The target was a bacterial DUF2958 domain-containing protein.

Target sequence: MKLLTDELIKTLPPLYSTENIKDPLIQCKFFTPDSSWSWYVLEFDKTNEIFFGYVCGLERELGYFSLEELESVKGQLGLAVERDTSFKPTKLSVIKKEHQ

Starting minibinder sequence: SRNAEIAAIAKALFKATLAEYAGAGQLISLEEHKAIVRRVFREAAKEYDGVTEPSNEALYAVKDSPPLRRVQHELFILFLEHNKRIANQ

Predicted starting complex, target first:
Amino acid sequence: MKLLTDELIKTLPPLYSTENIKDPLIQCKFFTPDSSWSWYVLEFDKTNEIFFGYVCGLERELGYFSLEELESVKGQLGLAVERDTSFKPTKLSVIKKEHQ
Amino acid sequence: SRNAEIAAIAKALFKATLAEYAGAGQLISLEEHKAIVRRVFREAAKEYDGVTEPSNEALYAVKDSPPLRRVQHELFILFLEHNKRIANQ
Repeated sequence: MKLLTDELIKTLPPLYSTENIKDPLIQCKFFTPDSSWSWYVLEFDKTNEIFFGYVCGLERELGYFSLEELESVKGQLGLAVERDTSFKPTKLSVIKKEHQ
Repeated sequence: SRNAEIAAIAKALFKATLAEYAGAGQLISLEEHKAIVRRVFREAAKEYDGVTEPSNEALYAVKDSPPLRRVQHELFILFLEHNKRIANQ
């Protein structure tokens, strides 16, 4: 599936735009359907196609990741990363609590 | 300033680690990149603050602060450039 829509590209907050918000909104979620990885997007750089967000892998932490990297990821059964189309904008604190 | 000193130490340690991977012709996974970033900021904070071992919470508060978040961005670009270079060899 296409990970970014034209609408997401237009509406995702640019890098650093949420830095002064104590509990910013996660805008969208990417996940591996066949493993336990999730990427929760706060901000996006259109020029370099780099995200900033909450990365849940072996550790759970804020960090950067690229669109190219997401497009190359395969899970345990060789399935590609998907965007969760039912995900609605959700506060980072709620996401962190869900991944305890 | 504290942020400037931590940034300088972390960048130097990260570039040294990158040079080791480059010398070995090795790609860096995202998990490895994240671990390297945690390590270099932990070591930089220990050197500047004299703290023996900061908690993960204290580490995240430092590395994700607005000025040092920008350093993380720089390190991420270096990581992407490294992998592109290795992949093209």

All structures and binding outcomes reported here were computed, and none was measured.

The first design carried R70H in helix 4 of the binder, where Arg70 lay against target Tyr16 and formed a salt bridge with target Glu19. The modeled complex suggested looser binding than with the starting sequence, which remained the working design. His70 still touched Tyr16, but the salt bridge was gone, probably because histidine is shorter and mostly uncharged. Packing was also lost between binder Lys34 and target Glu61, and between binder Leu80 and target Ser66.

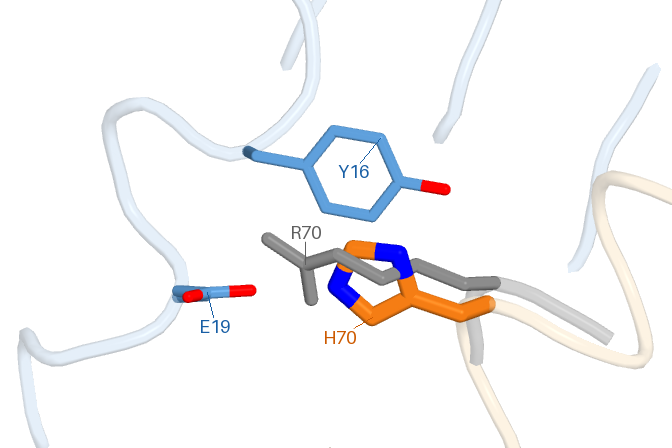
R70H is shown with the old side chain in gray, the new one in orange, and target Tyr16 and Glu19 in blue. In every panel, a dashed line is a polar contact in that particular model; the description keeps to bonds found in a majority of the models.

R70F replaced the same arginine, the partner of target Tyr16 and Glu19, with a nonpolar ring. Its predicted effect on binding was strongly unfavorable, and Arg70 was retained. Phe70 rested on Tyr16 without pairing with Glu19, and binder Leu80 again left target Ser66. Both replacements preserved the tyrosine contact, which pointed to the charge pair as arginine's important contribution.

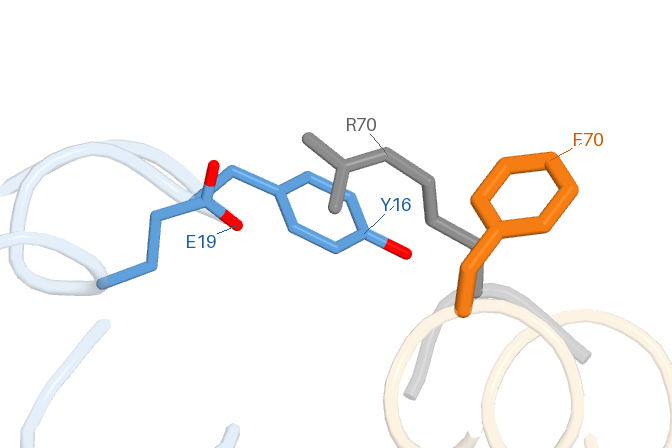
R70F is shown with target Tyr16 and Glu19.

F76Y added a hydroxyl to binder Phe76, a helix 4 residue seated on target Ile50, Tyr64, Phe65 and Ser66. The variant showed a loss in computed affinity and was set aside. Tyr76 packed against the first three and formed hydrogen bonds with target Glu69 and the Ser66 backbone. Elsewhere, binder Pro66 and His73 gained contacts, while binder Glu31, Lys34 and Tyr60 lost some packing. Accommodating the hydroxyl may have shifted this binder at a cost that the new bonds did not repay.

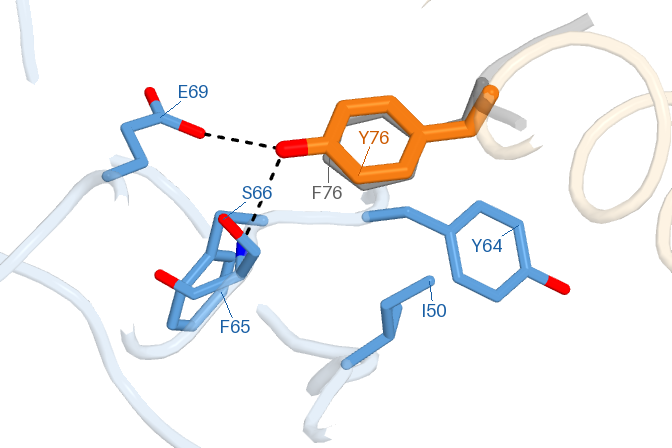
F76Y is shown with target Ile50, Tyr64, Phe65, Ser66 and Glu69.

In helix 2, K34R replaced a binder lysine that touched target Glu61 and formed a salt bridge with it. The substitution was predicted to enhance affinity and entered the working design. Arg34 lay against target Trp37, Val55 and Glu61, though without the salt bridge, and binder Leu80 gained contact with target Glu69. The broad, flat guanidinium group probably covered this partly aromatic surface better than lysine had.

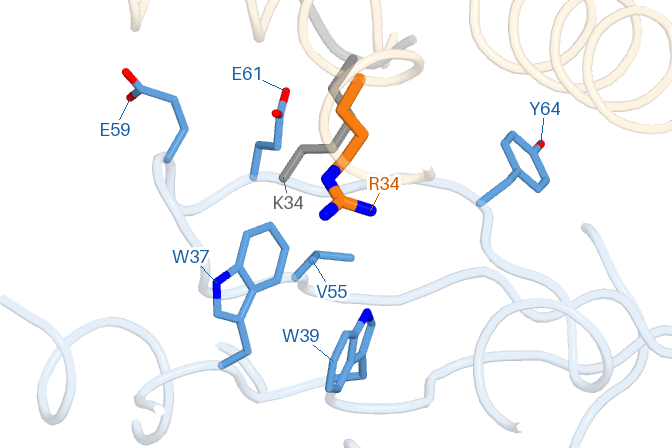
K34R is shown with target Trp37, Trp39, Val55, Glu59, Glu61 and Tyr64.

L13K altered binder Leu13, a helix 1 residue with no persistent target contact. The model suggested that affinity was lower than in the working design, so leucine stayed. Lys13 did not engage the target either, and the contacts offered no explanation. A charge in place of a hydrophobic side chain may have disturbed the binder's own packing.

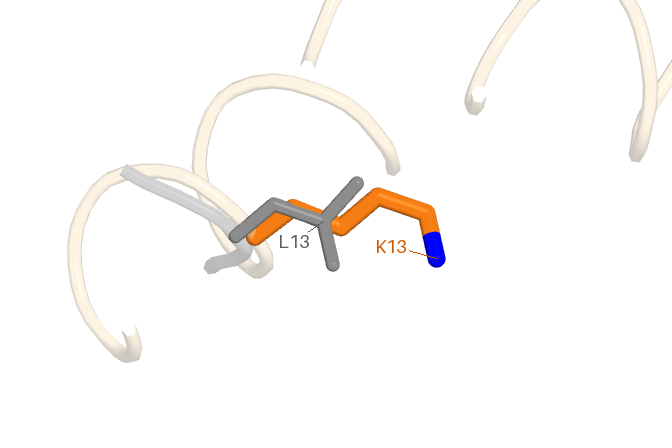
L13K is shown with no target residue near enough to be drawn.

Q72S shortened binder Gln72, which leaned on target Tyr64 from helix 4. The modeled complex indicated weaker binding, and the substitution was dropped. Ser72 still touched Tyr64, but binder Arg69 no longer packed against that ring. A longer side chain at position 72 may have helped to support the packing around the tyrosine.

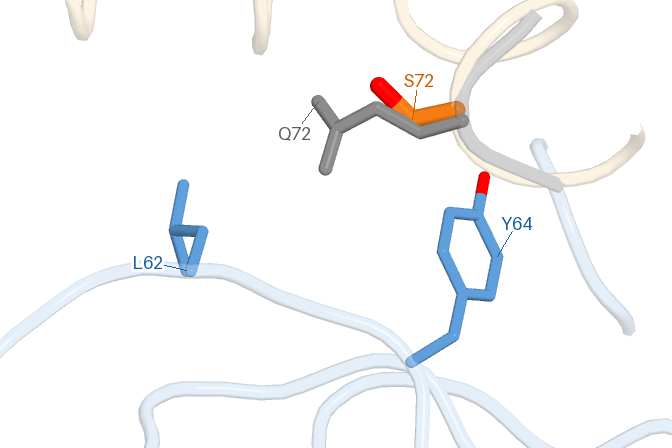
Q72S is shown with target Leu62 and Tyr64.

Farther along helix 4, K84R replaced a lysine that only grazed target Glu68. The predicted effect on binding was neutral, and Lys84 was kept. Arg84 formed a salt bridge with Glu68, and binder Pro66 settled against target Glu19. However, binder Arg69 lost its packing on target Tyr16, its salt bridge with target Glu43 and a hydrogen bond to target Tyr64, so gains and losses may have canceled.

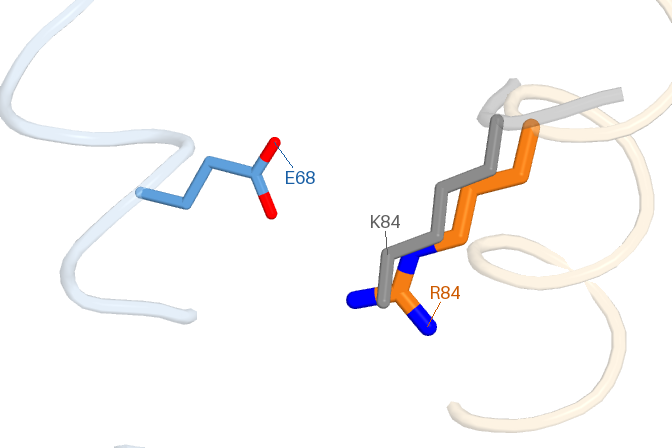
K84R is shown with target Glu68.

F76N put a small polar amide in place of the binder ring that covered target Ile50, Tyr64, Phe65 and Ser66. This variant showed a large loss in predicted affinity and was not carried forward. Asn76 made only glancing contact with target Ile50, Tyr64, Phe65 and Glu69. Binder His73 picked up contacts with target Leu15, Asp45 and Ile50, while binder Glu31 and Arg38 lost packing. Asparagine was probably too small and too polar to cover this largely hydrophobic patch.

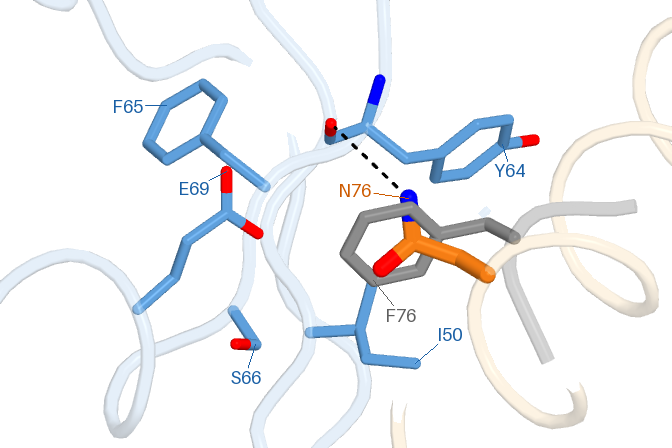
F76N is shown with target Ile50, Tyr64, Phe65, Ser66 and Glu69.

L30P changed binder Leu30, which sat near the start of helix 2 and touched target Phe65 in the working design. The substitution was modeled as affinity-enhancing and was kept alongside K34R. Pro30 rested on target Glu69, and binder Arg34 gained a salt bridge with that glutamate. Binder Phe79 and Leu80 lost contact with it, and binder Arg38 stopped packing against target Glu61. Proline is often tolerated in the first turn of a helix, and its compact ring may have made room for the new charge pair.

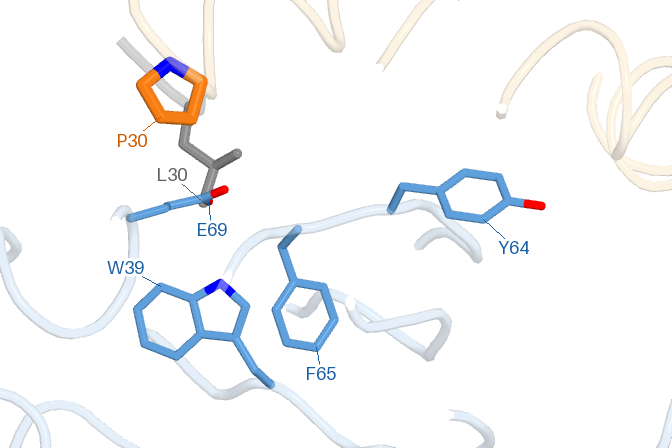
L30P is shown with target Trp39, Tyr64, Phe65 and Glu69.

F76L exchanged binder Phe76, still seated on target Ile50, Tyr64, Phe65 and Ser66, for an aliphatic residue. The model placed affinity below that of the working design, which was left as it was. Leu76 held the first three contacts but not Ser66, and binder Arg69 lost interactions with target Tyr16, Glu43 and Tyr64. Hydrophobicity alone appeared insufficient without the reach and flat face of a ring.

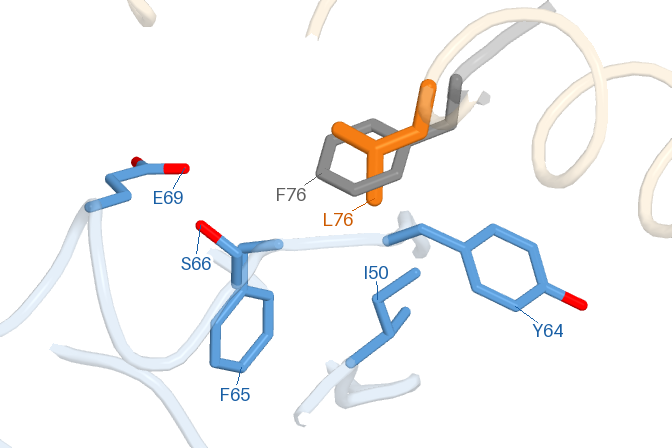
F76L is shown with target Ile50, Tyr64, Phe65, Ser66 and Glu69.

Q72M replaced the binder glutamine beside target Tyr64 with a nonpolar side chain of similar length. The modeled complex suggested essentially unchanged binding, and Gln72 remained. Met72 kept the tyrosine contact. A hydrogen bond to the backbone of target Leu62 passed from binder Lys63 to binder Asp64, while binder Phe76 and Leu80 lost some packing. Taken with the serine result, this implied that length mattered more than polarity here.

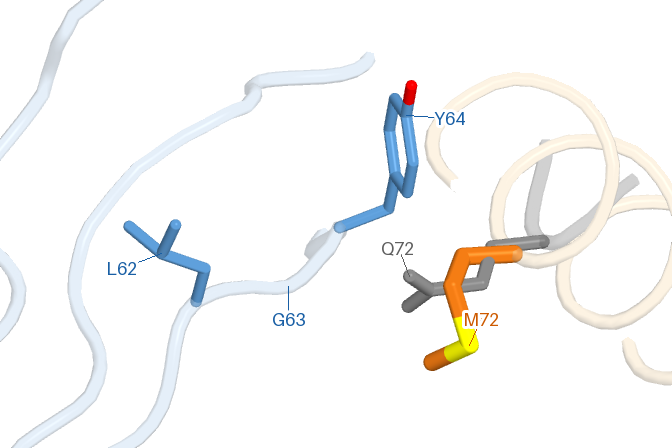
Q72M is shown with target Leu62, Gly63 and Tyr64.

F76Y was then made in the working design containing K34R and L30P, where Phe76 covered target Ile50, Tyr64, Phe65 and Ser66. This time the prediction was neutral, and phenylalanine was retained. Tyr76 preserved all of that packing and added hydrogen bonds to target Ser66, including its backbone, and to target Glu69. Binder Arg38 regained packing on target Glu61. The losses seen with the earlier tyrosine design did not recur, suggesting that tolerance of the hydroxyl depended on the rest of the binder.

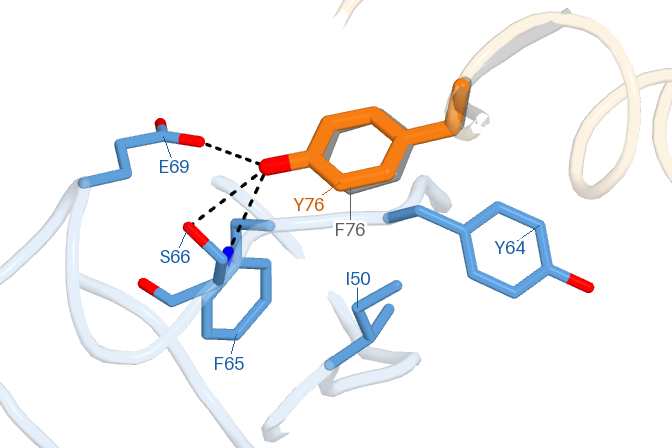
F76Y is shown with target Ile50, Tyr64, Phe65, Ser66 and Glu69.

Near the start of helix 4, P66I replaced a proline that only brushed target Glu19. Computed affinity showed no clear change, and the substitution was not adopted. Ile66 made fuller contact with Glu19, but binder Arg69 lost interactions with target Tyr16, Glu43 and Tyr64. A hydrophobic contact with a charged side chain probably offered little net benefit.

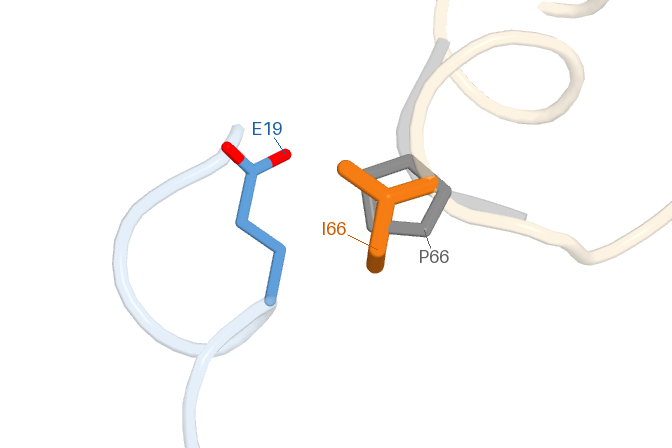
P66I is shown with target Glu19.

D64N removed the charge from binder Asp64, which lay against target Leu62 from helix 3. The substitution was predicted to reduce affinity, so aspartate stayed. Asn64 kept the Leu62 contact, but binder Tyr60 lost a hydrogen bond to target Glu59. The direct contact did not explain the result, although the charge may have helped to position this part of the binder.

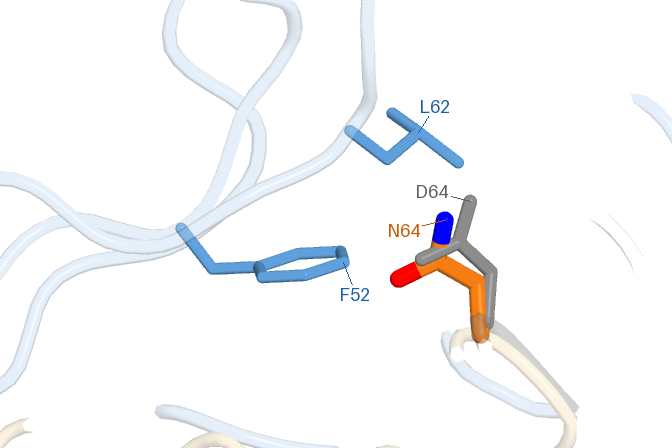
D64N is shown with target Phe52 and Leu62.

In helix 2, E31V replaced a binder glutamate that rested on target Trp37. The model left affinity about where it had been, and Glu31 was kept. Val31 also touched Trp37, and binder Arg38 gained packing on target Glu61. Position 31 seemed to contribute through contact with the indole ring, with little need for a charge.

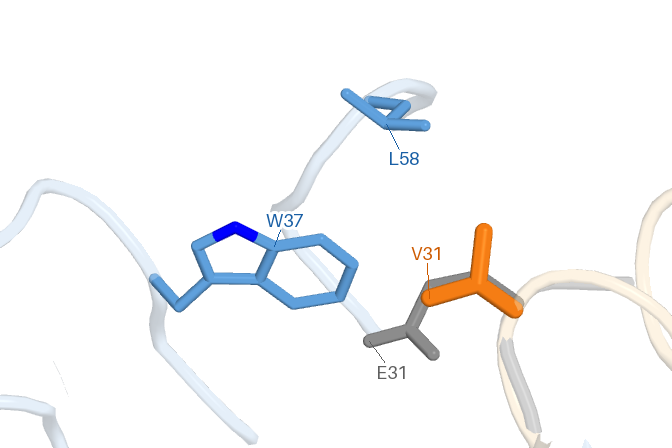
E31V is shown with target Trp37 and Leu58.

P54V altered binder Pro54, a loop residue without lasting contact with the target. The modeled complex suggested tighter binding, and the substitution joined the working design. Val54 likewise made no persistent contact. Binder Arg38 and Pro66 gained packing on target Glu61 and Glu19, respectively, while binder Tyr60 lost its hydrogen bond to target Glu59 and binder Arg69 parted from target Tyr16 and Glu43. These mixed changes did not clearly explain the gain, though the altered loop may have let the helices settle differently.

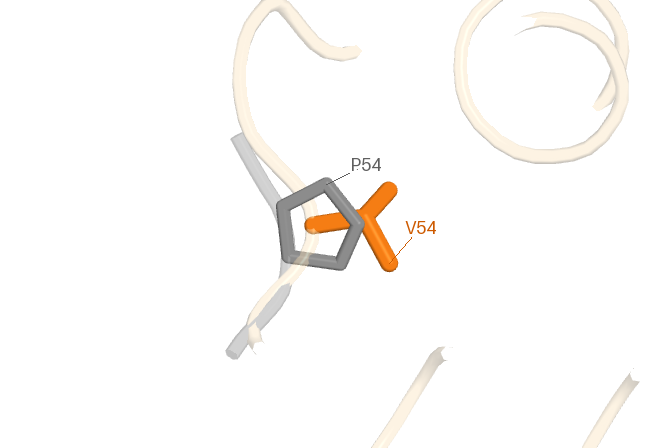
P54V is shown with no target residue near enough to be drawn.

The best design combined L30P, K34R and P54V. Its predicted binding was far better than that of the starting sequence, and its interface was modeled with confidence.

Final sequence: SRNAEIAAIAKALFKATLAEYAGAGQLISPEEHRAIVRRVFREAAKEYDGVTEVSNEALYAVKDSPPLRRVQHELFILFLEHNKRIANQ

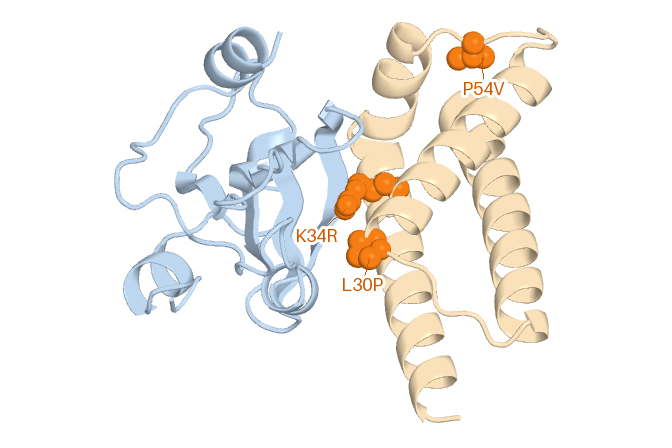
The final complex is shown with the target in pale blue, the binder in pale orange, and the side chains introduced by L30P, K34R and P54V as orange spheres.

Overall, the predictions favored a binder whose helix 4 placed an aromatic ring at position 76 over target Ile50, Tyr64, Phe65 and Ser66, with phenylalanine the most dependable choice. They also favored arginine at position 70 to pair with target Glu19 beside Tyr16, and a long side chain, glutamine or methionine, at position 72 against target Tyr64. In helix 2, the preferred residues were Pro30 and Arg34, both of which finally engaged target Glu69, while either glutamate or valine served at position 31 against target Trp37. Aspartate was preferred at binder position 64, as were Leu13 and Val54 away from the interface. Binder Arg38, Tyr60 and Lys63 around target Glu61, and binder Arg69, His73 and Leu80 in helix 4, also formed part of the interface but were not varied.

The predictions argued against removing the charge at binder positions 70 or 64, shortening the side chain at 72, placing lysine at 13, or giving up the ring at 76, especially for a small polar residue. Extra hydrogen bonds at 76, an added salt bridge at 84 and fuller packing from isoleucine at 66 brought no predicted gain, so a new contact was not in itself a sign of a better design.